Researcher: The target is a BrnT family toxin from Pseudomonadota.
Target sequence: MEISFDPAKSERNVRERGLPFTMAREFEWDSAVIEEDVRVDYGERRYCAFGYIAVRLFALVFTPRAGKIHVISLRKANSREVKRYAET
Starting nanobody, with both chains numbered sequentially from their first residue: QVKLEESGGGLVQAGGSLRLSCAASGSTSDIILMGWFRQAPGKEREFVADITYNDNVKYYADSVKGRFTIYRDNYKNTVYLQMNSLKPEDTAVYYCNALGLDGVKNYWGQGTQVTVSS

The predicted pose of the binder on its target:
């Protein structure tokens, strides 16, 4: 899957979490659980995907753009989210 | 599965207008984004415009801003590209594109030729 992102946001995520947005290229979309992110009005439609990169579950926030997944944030899933994913 | 059918291409004089249409059929409830790309001879396919399916957020390539308008008809599962003030450099095959949420897959139409003569 082809992705795009703001390089400055990716660099911040590396500093704060050790997770470059380029990792999203390895995201396992076929098994992902995807929901629309309605927590805050962003002025655009955002989606939160829970899916694996290698053996670990991640939360990837994205918006669709130009036929690509535009990555907004990437973090490790917390324990509650891992449990919810397993129950799905 | 989503099938896309483009129409509305043709030959037009510089400064003229055309409207492209793209009708989606099949698993259309899965679509989250529809739009247009174009490919001129000897060039790579480039983004033109797209529109999100639920909230109608629109994005345009810089080269077409102010001249092209994308919009959709929810009842017909159809996306339109109104192309005004056409230039010879707009000559290309225009491809409809849809992004489906399940498996995050891109779907492509067959393309429609737009030729702008000076």
């Amino acid at each position: 899957m082809e992705i795009s992102f703001d390089p400055a946001k990716s660099e911040r995520n590396v500093r704060e979490r050790g997770l470059p947005f380029t990792m999203a290229r390895e995201f396992e979309w076929d098994s992902a659980v995807i929901e629309e992110d309605v927590r805050v009005d962003y002025g655009e439609r955002r989606y939160c995907a829970f899916g694996y990169i290698a053996v670990r579950l991640f939360a990837l926030v994205f918006t669709p753009r130009a036929g690509k997944i535009h990555v907004i944030s990437l973090r490790k899933a917390n324990s509650r989210e891992v449990k919810r994913y397993a129950e799905t | 599965q989503v099938k896309l059918e483009e129409s509305g291409g043709g030959l037009v004089q510089a400064g003229g207008s055309l409207r492209l249409s793209c009708a989606a059929s099949g698993s259309t409830s899965d679509i989250i984004l529809m739009g247009w790309f174009r490919q001129a001879p000897g060039k790579e396919r480039e983004f033109v415009a797209d529109i999100t399916y639920n909230d109608n957020v629109k994005y345009y390539a810089d080269s077409v801003k102010g001249r092209f308008t994308i919009y959709r008809d929810n009842y017909k599962n159809t996306v339109y590209l109104q192309m005004n003030s056409l230039k010879p450099e707009d000559t290309a095959v225009y491809y409809c594109n849809a992004l489906g949420l399940d498996g995050v897959k891109n779907y492509w139409g067959q393309g429609t030729q737009v030729t702008v003569s000076s």
The structures and outcomes here are all computed, so any effect on binding is a model's prediction and not a measurement. The first design carries V104I, in CDR3. What does the extra carbon do?

Modeller: It is predicted to improve binding by a large margin, so Ile104 enters the running best. Val104 packs against the target's Met1, Trp29 and Ile69. Ile104 keeps all three and adds Ile34 and Phe62. The likely reason is size: a larger greasy side chain covers more of a greasy pocket.

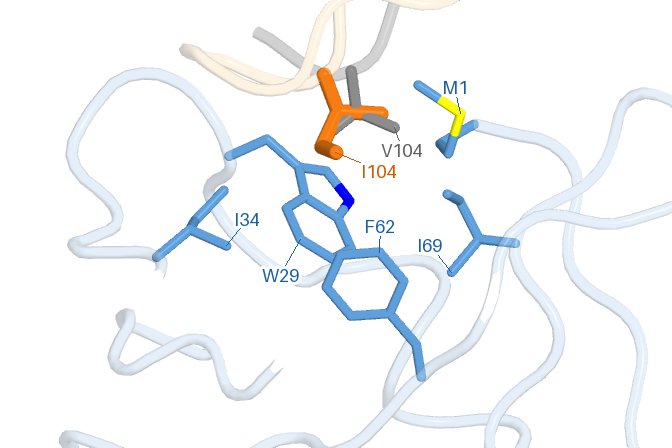
Close-up of V104I, with the old side chain gray, the new one orange and target residues Met1, Trp29, Ile34, Phe62 and Ile69 blue. Here and below, any dashes link polar atoms that lie close in one sampled model; a bond that most other predictions lack is treated as absent in the text.

Researcher: The next design pairs Y53S in CDR2 with N106R in CDR3. Neither original residue has a steady target contact. Does the pair matter?

Modeller: Predicted affinity increases plainly, and both substitutions are carried forward. Ser53 still touches nothing steadily, while Arg106 now hydrogen-bonds to the backbone of the target's Gly67. That new bond may be the source of the gain, but the two changes are not separated.

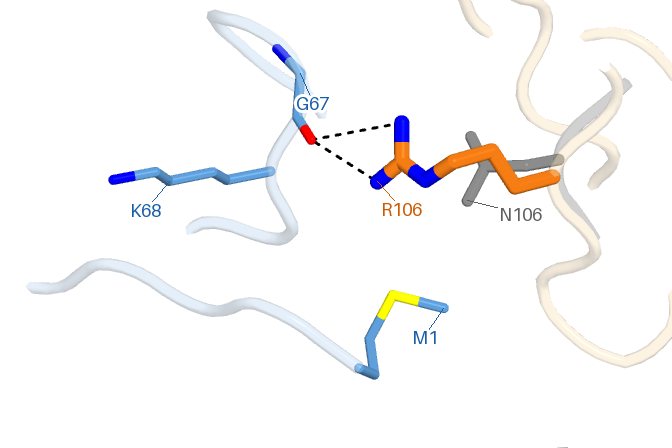
Close-up of N106R beside target residues Met1, Gly67 and Lys68.

Researcher: Now four at once: I32F and L33Y in CDR1, T52Y in CDR2 and G103S in CDR3. What happens with more aromatic bulk?

Modeller: This design is expected to hurt binding badly, and the running best stays. Before the change, Ile32 packs on the target's Tyr47 and Pro64, Leu33 packs on Pro64, Thr52 grazes Pro64, and Gly103 sits close to Trp29 and Asp30. Afterwards the model cannot place the binder reliably, so there are no new contacts to read. Crowding from the larger side chains is a plausible cause, though no single substitution can be blamed.

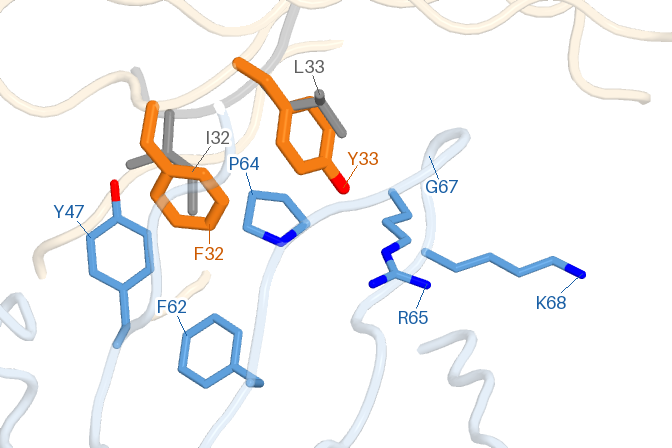
Close-up of I32F and L33Y near target residues Tyr47, Phe62, Pro64, Arg65, Gly67 and Lys68.

Researcher: The next design has D50N, N54L and Y59T in CDR2, plus I104T in CDR3. How does it fare?

Modeller: It is predicted to weaken binding severely and is dropped. In the running best, Asp50 hydrogen-bonds to the backbone of the target's Ala66 and Gly67, Tyr59 packs on Arg65 and Ala66, and Ile104 fills its greasy pocket. Asn54 makes only passing contact. The variant has no dependable pose. Threonine is smaller and more polar than isoleucine, which probably suits that pocket poorly, but the other three changes may contribute as well.

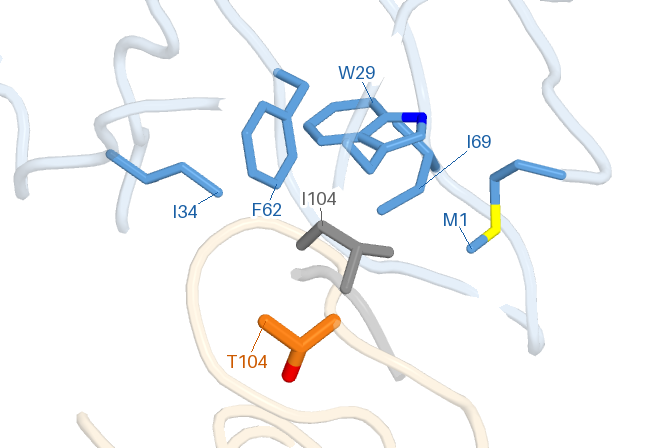
Close-up of I104T, with the variant laid onto the earlier design's pose, and target residues Met1, Trp29, Ile34, Phe62 and Ile69.

Researcher: What about D55G in CDR2 together with K105R in CDR3?

Modeller: Predicted affinity decreases sharply, so neither is kept. Asp55 packs on the target's Arg45 and hydrogen-bonds to its backbone; glycine has no side chain to do either. Lys105 has no steady contact to lose. The missing aspartate looks like the likelier problem, but the model finds no reliable pose and the pair is not separated.

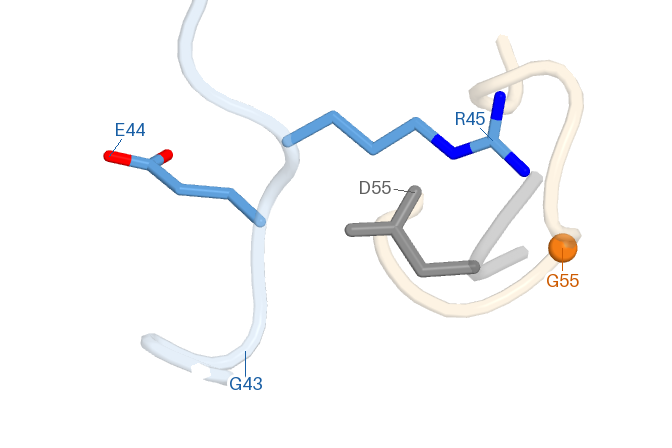
Close-up of D55G near target residues Gly43, Glu44 and Arg45.

Researcher: Then a single substitution, L101A, in CDR3. How much does that leucine side chain carry?

Modeller: A great deal, it seems: the design is predicted to impair binding heavily, and Leu101 stays. Leucine packs on the target's Ile34 and Tyr47, whereas alanine only grazes Ile34. Val57 picks up packing on Glu44, which evidently does not compensate. Since this is the only change, the loss can be assigned to trimming the side chain, presumably through lost greasy contact.

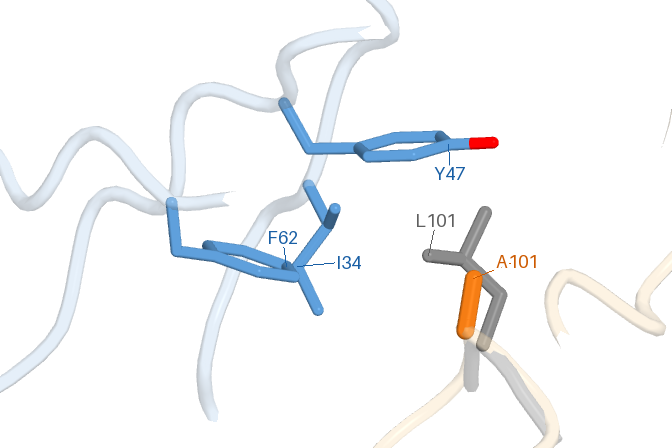
Close-up of L101A near target residues Ile34, Tyr47 and Phe62.

Researcher: Back to position 55, this time with D55T alone. Can threonine stand in for aspartate?

Modeller: It is predicted to leave binding about the same, so the running best is unchanged. Thr55 gives up Arg45 and instead packs on the target's Gly43 and hydrogen-bonds to its backbone. Val57 and Tyr59 also gain contacts with Glu44. The swapped contacts may simply balance, which suggests that the aspartate is replaceable here.

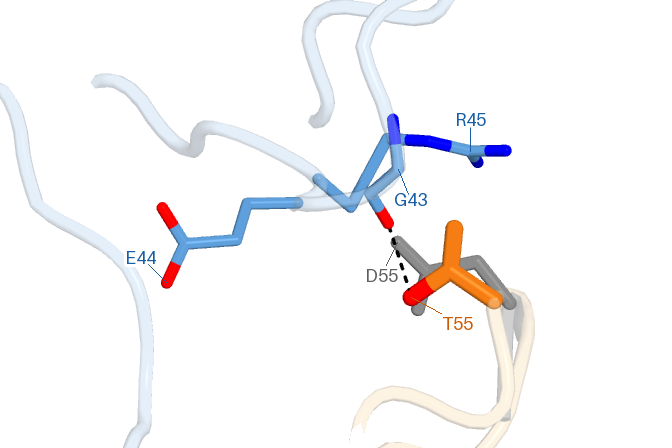
Close-up of D55T near target residues Gly43, Glu44 and Arg45.

Researcher: Another set of four: L33F in CDR1, T52Y in CDR2, and G103M and I104L in CDR3. Is this larger, greasier set any use?

Modeller: It is expected to hurt badly, and none of it is retained. Some contacts do grow: Tyr52 packs on the target's Arg45 and Pro64 and hydrogen-bonds to Thr63 and Pro64, and Met103 packs on Asp30. Phe33 still packs on Pro64. But Leu104 loses Ile34, Ile32 loses Pro64, and Asp50 no longer packs on Ala66. Extra bulk may disturb the existing fit, though the blame cannot be divided among the four.

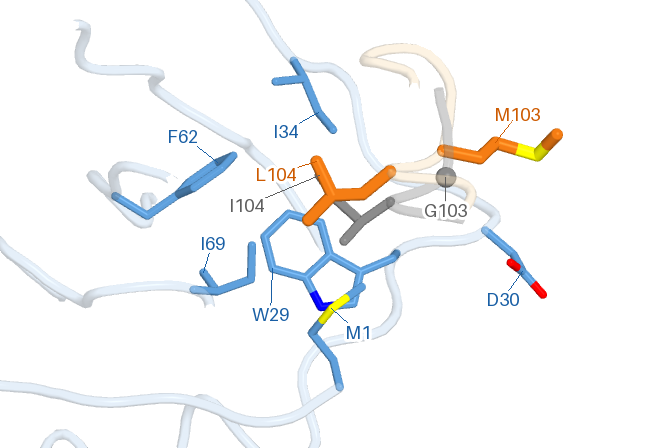
Close-up of I104L and G103M near target residues Met1, Trp29, Asp30, Ile34, Phe62 and Ile69.

Researcher: Next, L33A in CDR1 with N54D, N56R and V57N in CDR2. That shrinks one greasy residue and adds two charges. What follows?

Modeller: The design is predicted to strengthen binding plainly, and all four substitutions join the running best. Ala33 still packs on the target's Pro64. Asp54 forms a salt bridge with Arg45, and Arg56 forms one with Asp41 while packing on Gly43 and Glu44. Asn57 makes only light contact, as Val57 did. Pairing opposite charges is the probable benefit, but the four arrive together.

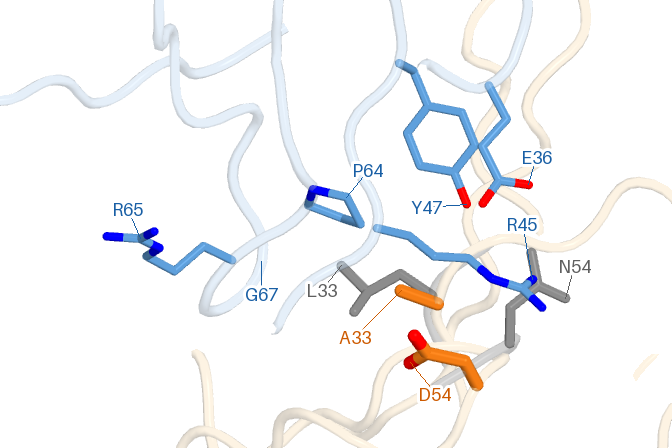
Close-up of L33A and N54D near target residues Glu36, Arg45, Tyr47, Pro64, Arg65 and Gly67.

Researcher: Now N57T in CDR2 and G103N in CDR3. Does a side chain at 103 find a use?

Modeller: It finds a contact, yet the design is predicted to impair binding, and both changes are left out. Asn103 packs on the target's Asp30, which Gly103 only brushes, and Tyr59 gains a hydrogen bond to Arg65. Thr57 touches Gly43 and Glu44 as lightly as Asn57. The listed contacts do not explain the loss.

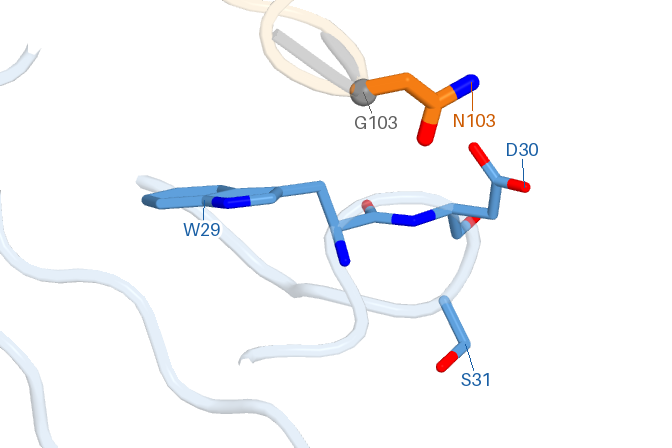
Close-up of G103N near target residues Trp29, Asp30 and Ser31.

Researcher: L99I is a single substitution in CDR3, with the same atoms in a different branching. Does shape alone register?

Modeller: Yes, predicted affinity increases plainly, and Ile99 is carried forward. Leu99 lightly touches the target's Met1, Pro64 and Ile69; Ile99 lightly touches Gly67 and Ile69. Meanwhile the framework residue Phe37 gains packing on Gly67. The changed shape may let the neighbouring phenylalanine settle better, although the direct contacts at 99 remain slight.

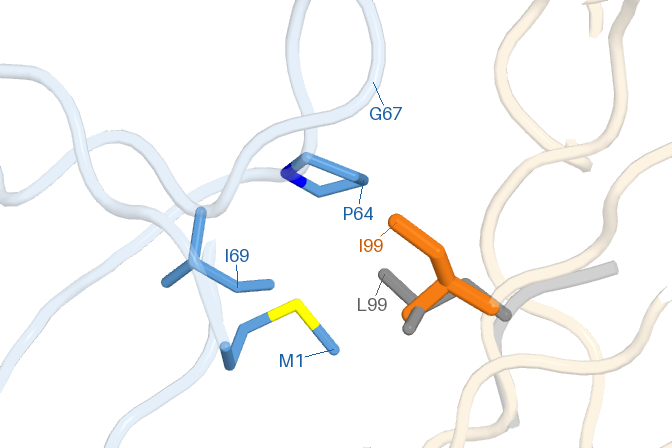
Close-up of L99I near target residues Met1, Pro64, Gly67 and Ile69.

Researcher: Two more in CDR3: L101P and I104D. What becomes of the greasy contacts there?

Modeller: This pair is expected to hurt severely, and the running best keeps Leu101 and Ile104. Those residues pack on the target's Ile34 and Tyr47, and on Met1, Trp29, Ile34, Phe62 and Ile69, respectively. With the pair in place, no binding pose can be trusted. A charge facing greasy residues is a likely fault, but proline may do harm too.

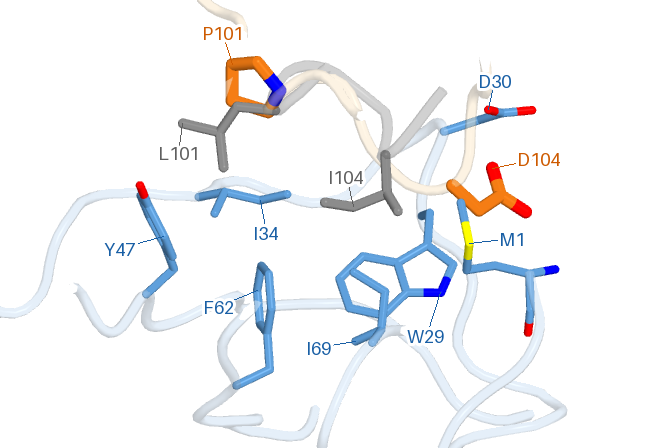
Close-up of I104D and L101P, with the variant laid onto the earlier design's pose, and target residues Met1, Trp29, Asp30, Ile34, Tyr47, Phe62 and Ile69.

Researcher: The next design combines R56F and Y59D in CDR2 with I99L and L101I in CDR3. Which contacts survive?

Modeller: Many do, but the design is predicted to weaken binding by a wide margin and is set aside. Phe56 still packs on the target's Gly43 and Glu44 but loses the salt bridge with Asp41. Asp59 keeps Ala66 and loses Arg65. Ile101 packs just as Leu101 does. Elsewhere, Asp54 loses its salt bridge with Arg45, and Phe37 its packing on Gly67. Losing charge pairs is one plausible cause among several.

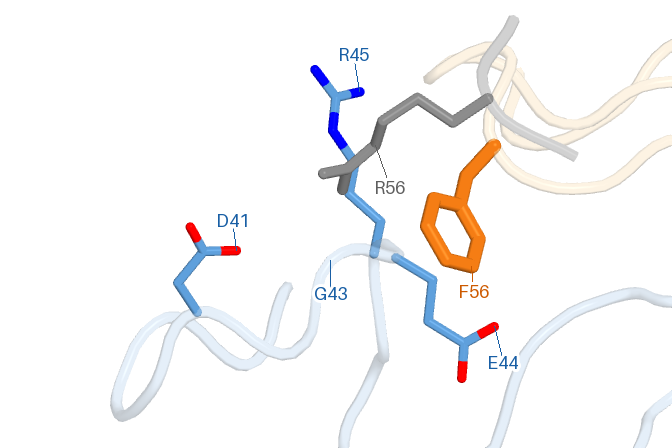
Close-up of R56F near target residues Asp41, Gly43, Glu44 and Arg45.

Researcher: What if acids go in at two places, I32D in CDR1 and G103D in CDR3?

Modeller: Predicted affinity falls steeply, and neither acid is adopted. Ile32 packs on the target's Tyr47 and Pro64, a poor setting for a charge, while Gly103 lies near Trp29 and the acidic Asp30, where another acid could be repelled. These are inferences, as the model settles on no reliable pose and the two are not tested apart.

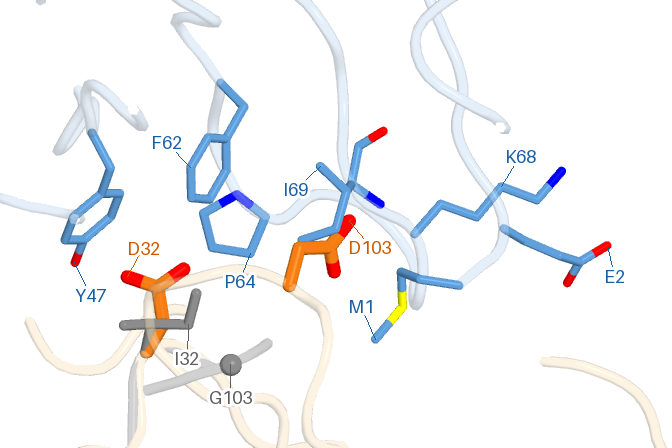
Close-up of I32D and G103D, with the variant laid onto the earlier design's pose, and target residues Met1, Glu2, Tyr47, Phe62, Pro64, Lys68 and Ile69.

Researcher: A gentler pair: I32L in CDR1 and Y59F in CDR2. Both stay greasy or aromatic. Is that enough?

Modeller: No, the design is predicted to impair binding greatly, and Ile32 and Tyr59 remain. Yet the contacts look unchanged: Leu32 packs on the target's Tyr47 and Pro64, and Phe59 on Arg65 and Ala66. They do not explain the result, and the pair leaves open which change matters.

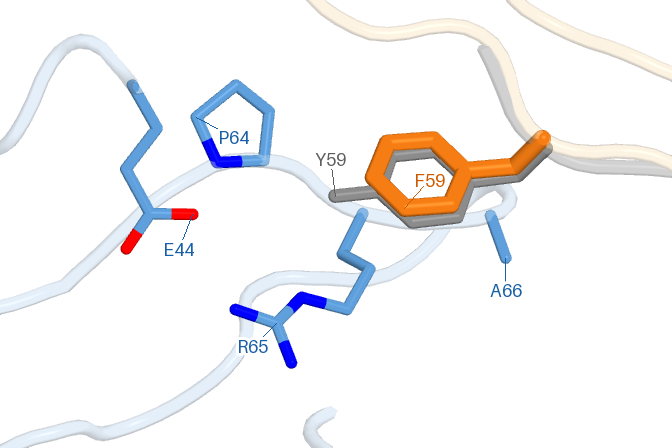
Close-up of Y59F near target residues Glu44, Pro64, Arg65 and Ala66.

Researcher: Then D30S in CDR1, where there is no steady target contact, with L101I in CDR3. Any shift?

Modeller: No clear one; binding is predicted to stay about level, and the running best stands. Ile101 packs on the target's Ile34 and Tyr47 as leucine does, and Ser30 touches nothing steadily. Isoleucine probably offers a similar greasy surface.

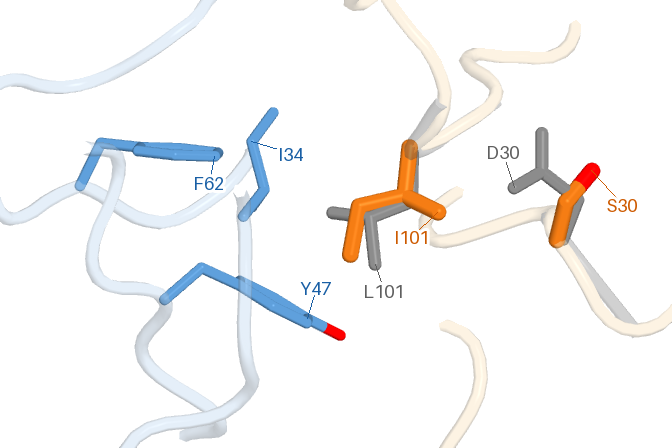
Close-up of L101I and D30S, with target residues Ile34, Tyr47 and Phe62.

Researcher: And D50E alone, in CDR2? The charge is kept and the side chain is one carbon longer.

Modeller: It is predicted to weaken binding plainly, so Asp50 stays. Glu50 still hydrogen-bonds to the backbone of the target's Ala66 and Gly67 but no longer packs on Ala66. The longer side chain probably fits less snugly.

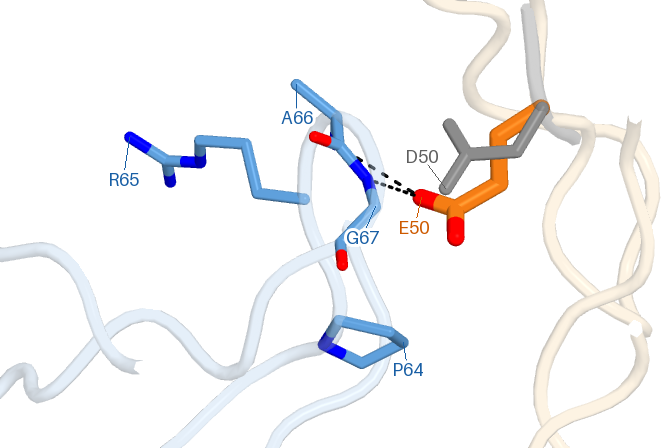
Close-up of D50E near target residues Pro64, Arg65, Ala66 and Gly67.

Researcher: With every design now covered, which one stands as the overall best?

Modeller: The one that gained L99I. Relative to the start it carries L33A, Y53S, N54D, N56R, V57N, L99I, V104I and N106R, and its predicted improvement is large.
Final sequence: QVKLEESGGGLVQAGGSLRLSCAASGSTSDIIAMGWFRQAPGKEREFVADITSDDRNKYYADSVKGRFTIYRDNYKNTVYLQMNSLKPEDTAVYYCNAIGLDGIKRYWGQGTQVTVSS

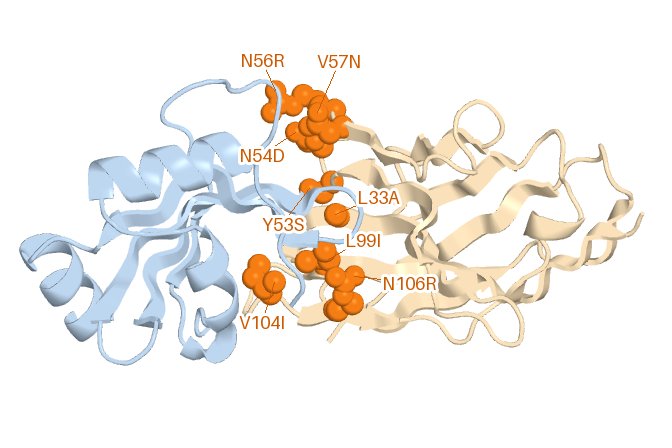
The whole final complex, with the target pale blue, the binder pale orange and the side chains that differ from the start shown as orange spheres.

Researcher: So what does this target want from a binder?

Modeller: The predictions favor a greasy CDR3 core. Position 104 wants isoleucine, against the target's Met1, Trp29, Ile34, Phe62 and Ile69; valine is predicted to be weaker, and threonine, leucine and aspartate appear only in losing combinations. Position 101 needs a full-sized greasy side chain against Ile34 and Tyr47: leucine serves, isoleucine looks equivalent in one pair, and alanine is costly. At 99, isoleucine is favored over leucine.

Around the target's Ala66 and Gly67, polar partners help. Asp50 is best kept, since even glutamate is predicted to cost affinity, and Arg106 probably contributes. On the charged edge, Asp54 facing Arg45 and Arg56 facing Asp41 look useful, though they came in together with other changes. Position 55 tolerates threonine.

Some advice is less certain. Ile32, Tyr59 and Gly103 are safest left alone, because every design that changes them is predicted to be worse, but always alongside other substitutions. Small Ala33 is accepted in a winning set, while phenylalanine and tyrosine there occur only in losing ones. Above all, avoid placing charge in the greasy pocket, and do not assume that more contacts mean better predicted binding.